# Mutating a minibinder against a SmpA/OmlA domain protein

The target was a lipoprotein SmpA/OmlA domain-containing protein from Cytophagales bacteria.

Target sequence: MRFISKISFCLLLLASSCTPPSSIGGLDLEIWRGDRGACKGQRAALEENLVSVKPGLLGKSSNEIGRLFGAPDIQQLGKRNLKTYIYFLESGPHCTDKKLVSQSKKAVFRFNAVSLLTEINIQQAMPE

The site lay along the target strand running from Asp73 to Lys79, with the loop residues Ala71 and Pro72 at one end and Arg80 and Asn81 at the other. Arg36, Lys83, Lys98, Lys99, Val101, Met126 and Pro127 surrounded it.

The 64-residue starting binder: QPPPDYFRFFYDENGRIISFEAQFSDELRNDPEFQRRFERELRRFRGREDREELLRFLLRLLDQ

All structures and changes in binding were computed, with nothing measured in the lab. Each mutant was built on and compared with the best design so far, called the reference. The starting design had no reliable modelled placement on the target.

## The binder's first strand and the loop after it

Mutating binder Glu13 to Asp was predicted to be helpful. The binder now settled into a defined position, with Asp13 forming a salt bridge to target Lys98. Both side chains are acidic, so the shorter reach of Asp may have suited this loop better. The mutant became the reference.

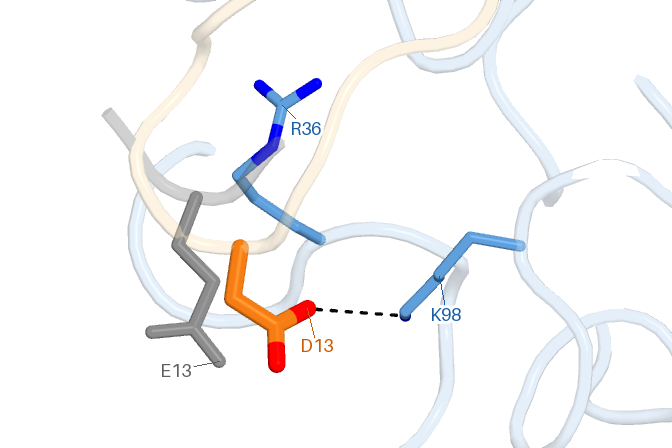
Binder Glu13 to Asp near target Arg36 and Lys98, with the old side chain gray, the new one orange and target residues blue. The close-ups each come from a single predicted structure, whose polar contacts are dashed; the description keeps to bonds found in a majority of the models.

Tyr11 to Glu ranked lower and was dropped. The binder's Tyr11 had rested against target Ala71, Pro72, Asp73 and Gln75, hydrogen bonding to Gln75 and pairing its backbone with that of Asp73. With Glu, the complex could no longer be modelled with confidence. Losing the ring and putting a negative charge near Asp73 were both plausible causes.

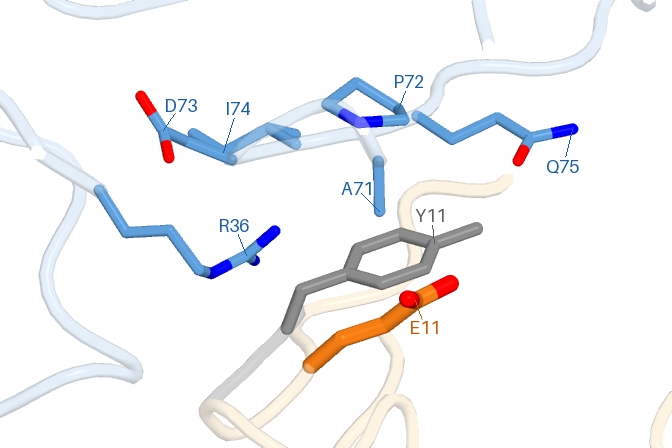
Binder Tyr11 to Glu, with target Arg36 and Ala71 through Gln75.

Changing Asp13 to Tyr was predicted to diminish binding sharply. The binder lost its defined placement, and a neutral ring could not have replaced the salt bridge to target Lys98. Since Glu had also left the binder unplaced, this position seemed to prefer a short side chain, and perhaps an acidic one.

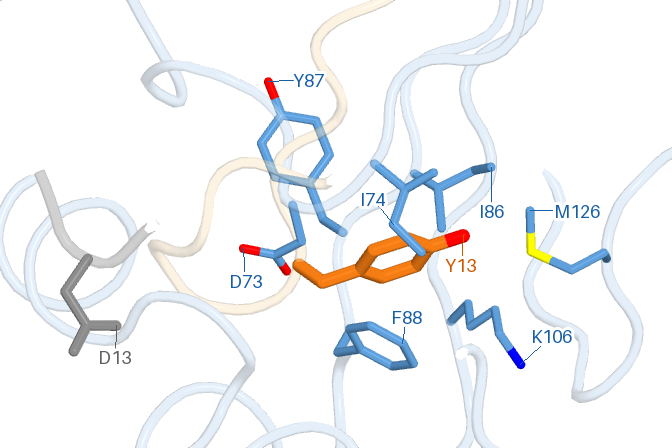
Binder Asp13 to Tyr, laid onto the reference pose, with target residues including Asp73, Ile74 and Met126.

With Phe7 to Leu, predicted binding was essentially unchanged. Both binder residues made the same backbone-to-backbone hydrogen bond with target Leu77. That kind of strand pairing does not need an aromatic ring, which probably explained the tolerance. The reference kept Phe7.

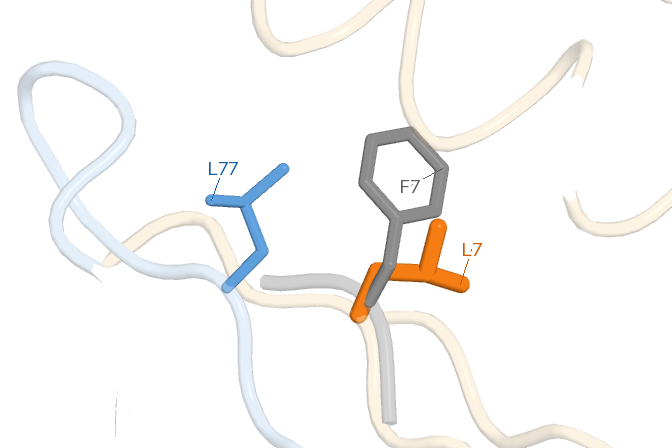
Binder Phe7 to Leu beside target Leu77.

Asp12 to Met was predicted to be very harmful. Binder Asp12 had hydrogen bonded to target Arg36 through its backbone, and the mutant had no dependable bound position. Met has the same backbone, so that contact did not explain the result. Asp often stabilizes the start of a turn, and may have been shaping the next loop.

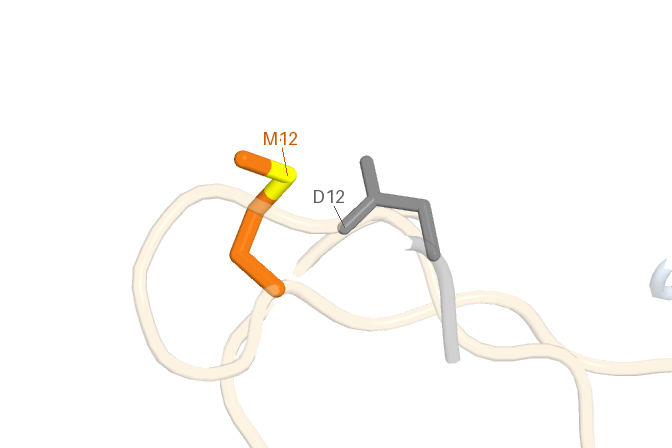
Binder Asp12 to Met, laid onto the reference pose, with no target residue close enough to draw.

## Where the first strand and third helix meet the target

A mutant combining Tyr6 to Ser, Arg8 to Ala and Leu62 to Phe ranked lower. Binder Tyr6 had leaned on target Gln76, Arg8 had lain against Ile74 and Met126 while hydrogen bonding to Gln76, and Leu62 had covered Gly78. No convincing complex remained. Trimming the strand's side chains probably cost surface coverage, although the bulkier helix residue could also have been responsible.

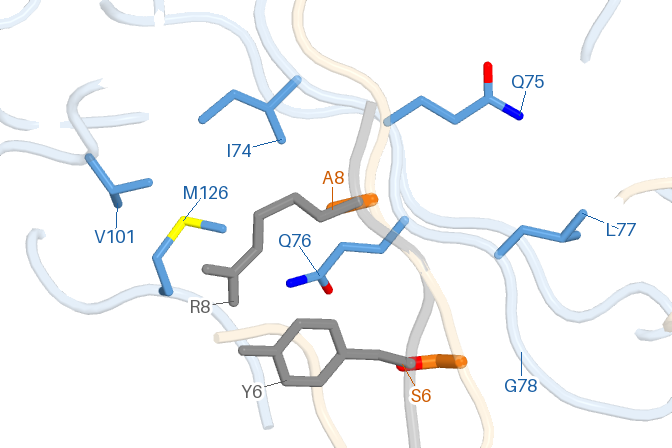
Binder Arg8 to Ala and Tyr6 to Ser, with target residues including Ile74, Gln76 and Met126.

Leu59 to Glu, in the binder's third helix, was predicted to boost binding. Glu still lay against target Leu77, as Leu had, and also reached Asn81, while binder Phe9 lost touch with Leu77. Glu combines a short hydrocarbon stem with a charged tip, which may have suited the boundary between Leu77 and its polar neighbours. This mutant became the reference.

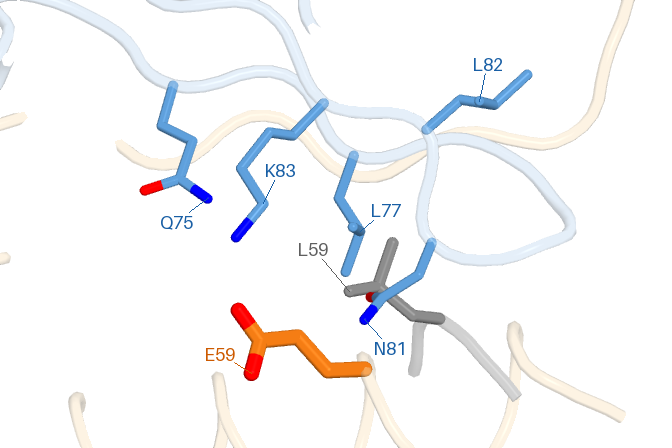
Binder Leu59 to Glu, with target residues including Leu77, Asn81 and Lys83.

Predicted binding was greatly reduced by Phe7 to Asn, Asp12 to Glu and Gly15 to Phe together. The binder's Phe7 and Asp12 had made backbone bonds to target Leu77 and Arg36, respectively, and Gly15 had only grazed Arg36 and Ala71. The mutant could not be placed reliably. Asn is a poor strand former and Phe is less flexible than Gly, so the binder's own shape may have suffered, but no single cause could be identified.

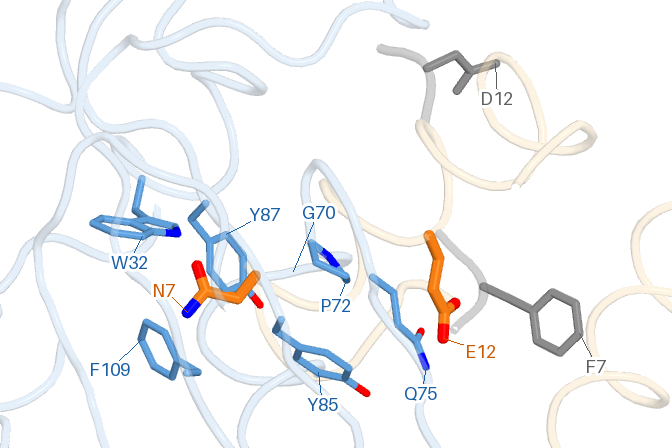
Binder Phe7 to Asn and Asp12 to Glu, laid onto the reference pose, with target residues including Pro72, Gln75 and Tyr85.

The combination of Phe7 to Gln, Arg8 to Tyr and Tyr11 to Met ranked far lower. These binder positions had supplied backbone pairing to target Leu77 and Asp73, hydrogen bonds to Gln76 and Gln75, and much of the packing along the strand. The bound position became uncertain, perhaps because so much of that edge changed at once.

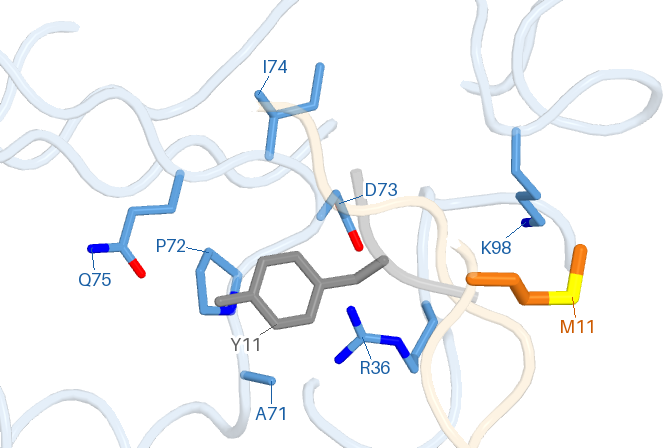
Binder Tyr11 to Met, laid onto the reference pose, with target Arg36, Ala71 through Gln75, and Lys98.

Asp63 to Asn was predicted to boost binding greatly. The binder's Asp63 had merely brushed target Arg80, whereas Asn hydrogen bonded to the backbone of Gly78, Arg80 and Asn81 and nestled against Lys79 and Asn81. Binder Phe9 also regained contact with Leu77. An amide can both donate and accept hydrogen bonds, while a carboxylate only accepts, which likely let Asn fit this turn's exposed backbone. The mutation joined the reference.

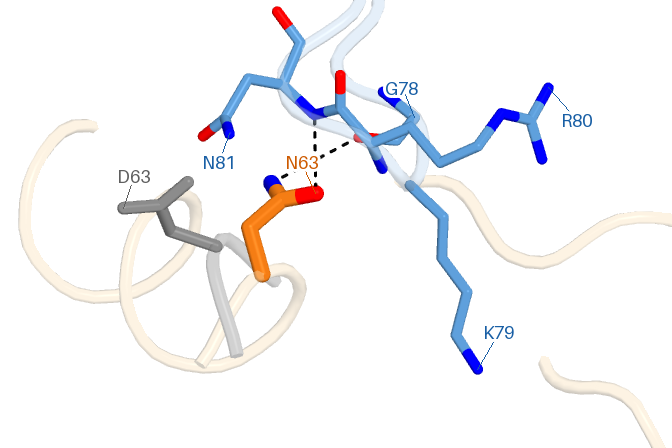
Binder Asp63 to Asn beside target Gly78, Lys79, Arg80 and Asn81.

Making Phe9 to Ser, Phe10 to Gln, Leu55 to Asn and Glu59 to Met at once was predicted to be very harmful. Binder Phe9, Leu55 and Glu59 had gathered around target Leu77, with Phe9 also backbone-paired to Gln75, while Phe10 had met Ile74, Lys99 and Val101. The mutant lacked a trustworthy placement. Replacing so much hydrophobic surface with polar groups probably weakened the modelled interface, the binder's core or both.

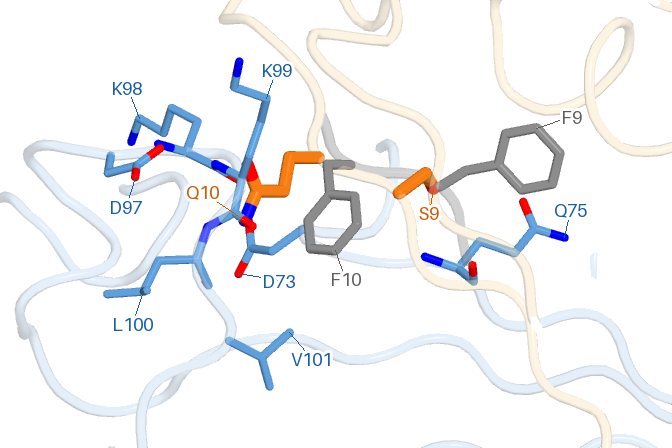
Binder Phe10 to Gln and Phe9 to Ser, laid onto the reference pose, with target residues including Gln75, Lys99 and Val101.

## The two ends of the paired strand

Asp5 to Asn ranked much lower. Binder Asp5 had lain against target Lys79 in a salt bridge, but Asn only skimmed Leu77, Gly78 and Lys79. Although binder Phe9 gained contact with Gln75, Leu62 lost Lys79 and Asn63 lost its bond to Gly78. The charge apparently helped hold Lys79 where the helix could meet it. Here Asp faced a positive side chain, unlike position 63, where the same swap had suited a stretch of backbone.

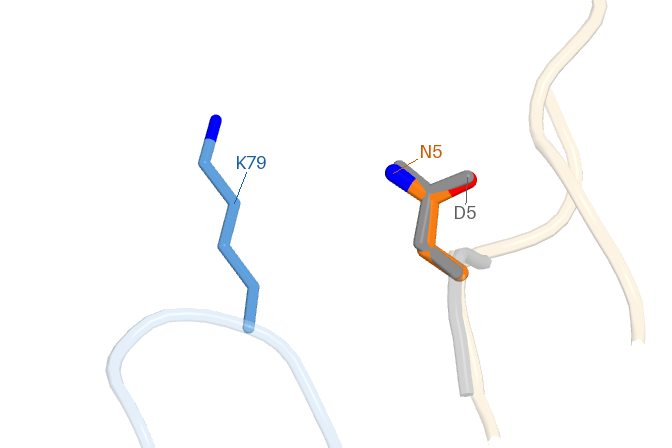
Binder Asp5 to Asn beside target Lys79.

Together, Tyr6 to Lys, Tyr11 to Glu, Asn14 to Met and Leu62 to Tyr were predicted to diminish binding severely. Binder Tyr6 had touched target Gln76, Tyr11 had spanned Ala71 through Gln75, Asn14 had grazed Arg36, and Leu62 had covered Gly78 and Lys79. No clear complex emerged. Glu11 had already been unfavorable alone, making it a likely contributor without clearing the others.

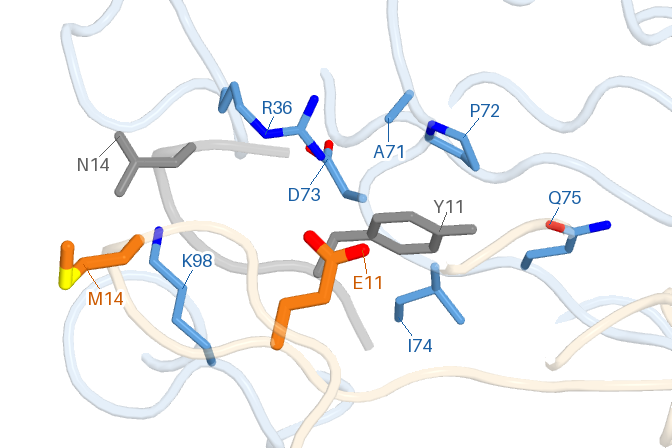
Binder Tyr11 to Glu and Asn14 to Met, laid onto the reference pose, with target Arg36, Ala71 through Gln75, and Lys98.

With Tyr11 to Pro, predicted binding was strongly reduced. Proline lacks the backbone NH used in strand pairing, and the binder lost its bond to target Asp73 along with the tyrosine's packing and hydrogen bond to Gln75. Pro11 took over from Asp12 in bonding to Arg36, Asp13 formed a salt bridge with Arg36, and Phe9 shifted from Leu77 to Gln75. Binder Ile18 also left Lys98. The new contacts evidently did not make up for the lost ones.

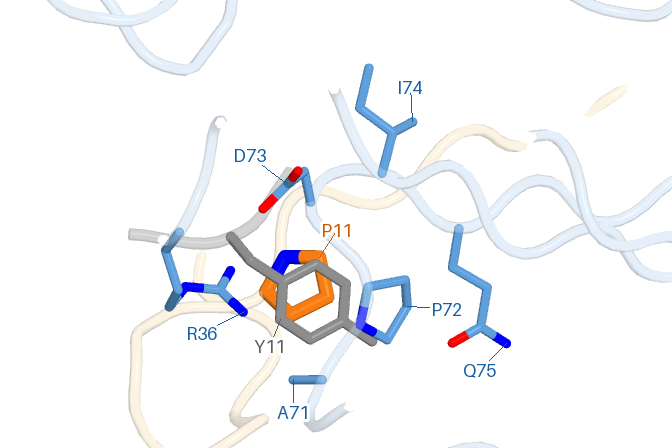
Binder Tyr11 to Pro, with target Arg36 and Ala71 through Gln75.

A mutant carrying Asp5 to Glu, Phe9 to Val, Gly15 to Glu and Asn63 to Asp ranked lower. Binder Val9 kept the pairing with target Gln75 and touched Gln75 and Leu77, and Leu58 and Leu62 gained contact with Leu77. Glu15 added a salt bridge to Arg36 and a bond to the Ala71 backbone. However, Glu5 made no salt bridge to Lys79, Asp63 gave up the hydrogen bonds to the turn, and Tyr11 lost packing on Ile74 and Gln75. The losses around Lys79 probably outweighed the gains.

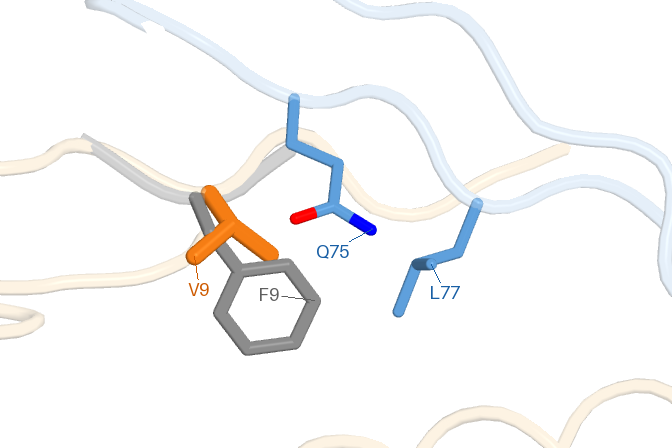
Binder Phe9 to Val, with target Gln75 and Leu77.

Predicted binding was improved by Tyr11 to Arg, Asn14 to Gln and Phe57 to Asp, and all three entered the reference. Binder Arg11 packed less widely than Tyr, but kept contact with target Ala71, the pairing with Asp73 and the hydrogen bond to Gln75, and added a bond to the Pro72 backbone. Gln14 still only grazed Arg36, and position 57 stayed clear of the target. Binder Leu55 gained Gln75, while Asp12 lost its bond to Arg36. A long hydrogen bond donor plausibly suited position 11, though its contribution was not isolated.

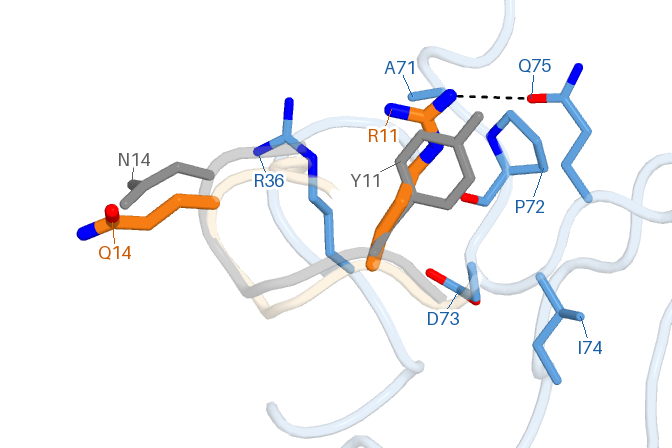
Binder Tyr11 to Arg and Asn14 to Gln, with target Arg36 and Ala71 through Gln75.

## The second strand and its surroundings

Phe20 to Met was predicted to be harmless, ranking about level with the reference. Neither binder residue made lasting contact with the target, and one large hydrophobic side chain could presumably stand in for another. Phe20 stayed.

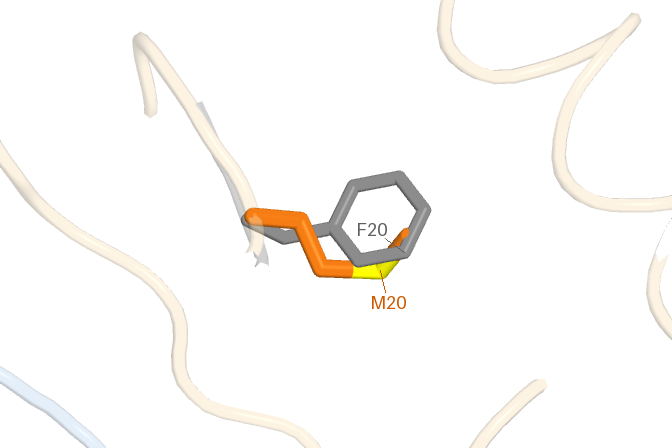
Binder Phe20 to Met, with no target residue close enough to draw.

The set of Ile18 to Ala, Phe24 to Leu, Arg40 to Glu and Leu54 to Val ranked higher and became the reference. Only binder Ile18 had consistently touched the target, at Lys98, and Ala gave that up. Binder Phe10 also lost contact with Lys99. The contacts did not explain the gain, which may have come from the binder's internal packing or overall charge.

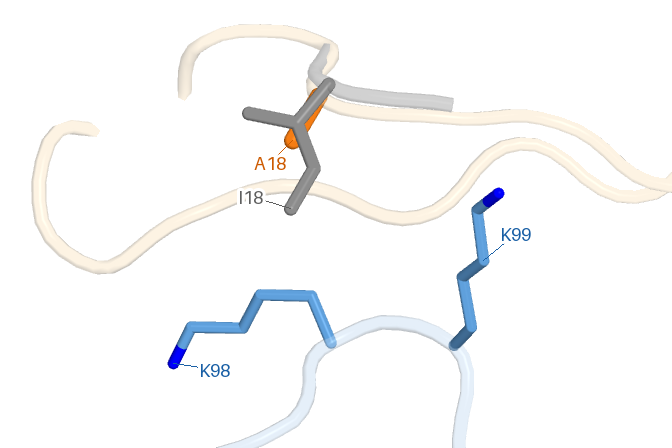
Binder Ile18 to Ala, with target Lys98 and Lys99.

Arg8 to Gln, Arg11 to Ile and Ser19 to Tyr were jointly predicted to be very harmful. Binder Gln8 kept target Ile74 and Gln76 but lost Met126 and the arginine's bond to the Pro127 backbone. Ile11 stayed paired with Asp73 and lay against Pro72 through Ile74, but lost the hydrogen bond to Gln75, and binder Leu55 left Gln75 too. Tyr19 packed against Lys99, which Ser had only brushed, and Asp12 regained Arg36. The reach and hydrogen bonding of the arginines probably mattered more than these additions.

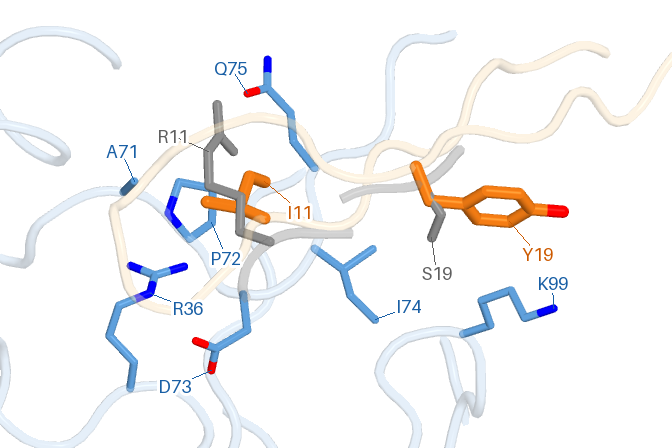
Binder Arg11 to Ile and Ser19 to Tyr, with target Arg36, Ala71 through Gln75, and Lys99.

## The assembled interface

The best design overall was the reference that acquired Ala18, Leu24, Glu40 and Val54, on top of Asp13, Glu59, Asn63, Arg11, Gln14 and Asp57. It ranked far higher than the start, and its interface was predicted with confidence.

Final binder sequence: QPPPDYFRFFRDDQGRIASFEAQLSDELRNDPEFQRRFEEELRRFRGREDREEVLRDLERLLNQ

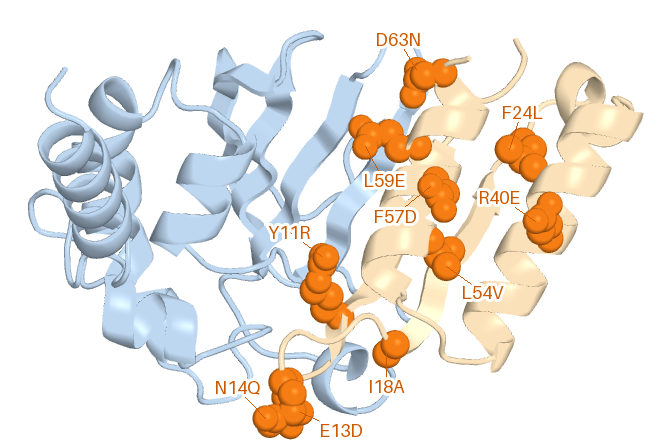
The final complex, with the target pale blue, the binder pale orange and side chains that differ from the start as orange spheres.

The predictions favored a binder that extended the target's sheet, pairing binder residues 7, 9 and 11 with the backbone of target Leu77, Gln75 and Asp73. Position 7 accepted Phe or Leu. The favored strand had long hydrogen bond donors at 8 and 11, with Arg8 reaching target Gln76 and Pro127, and Arg11 reaching Gln75. Binder Tyr6 covered target Gln76, Phe10 covered Ile74 and Val101, and Phe9 and Leu55 enclosed Leu77. Support for most of these side chains came from contacts and combined mutations.

Single mutations gave clearer guidance at the edges. The predictions favored a short acid at binder position 5 for target Lys79, and an amide at 63 for the backbone of the neighbouring turn, with Leu62 packed alongside. They favored Glu59, which in the final model lay on target Leu77 and formed a salt bridge with Lys83. They also favored Asp12 and Asp13, possibly for loop shape, since Asp13 ended with a backbone bond to target Arg36 and no steady salt bridge to Lys98.

The predictions argued against Pro or Glu at binder position 11, Met at 12, Tyr at 13, neutralizing Asp5, and making the hydrophobic contact residues polar all at once. Extra contacts with target Arg36 or Lys99 did not rescue designs that had lost hydrogen bonds along the strand or at its turn.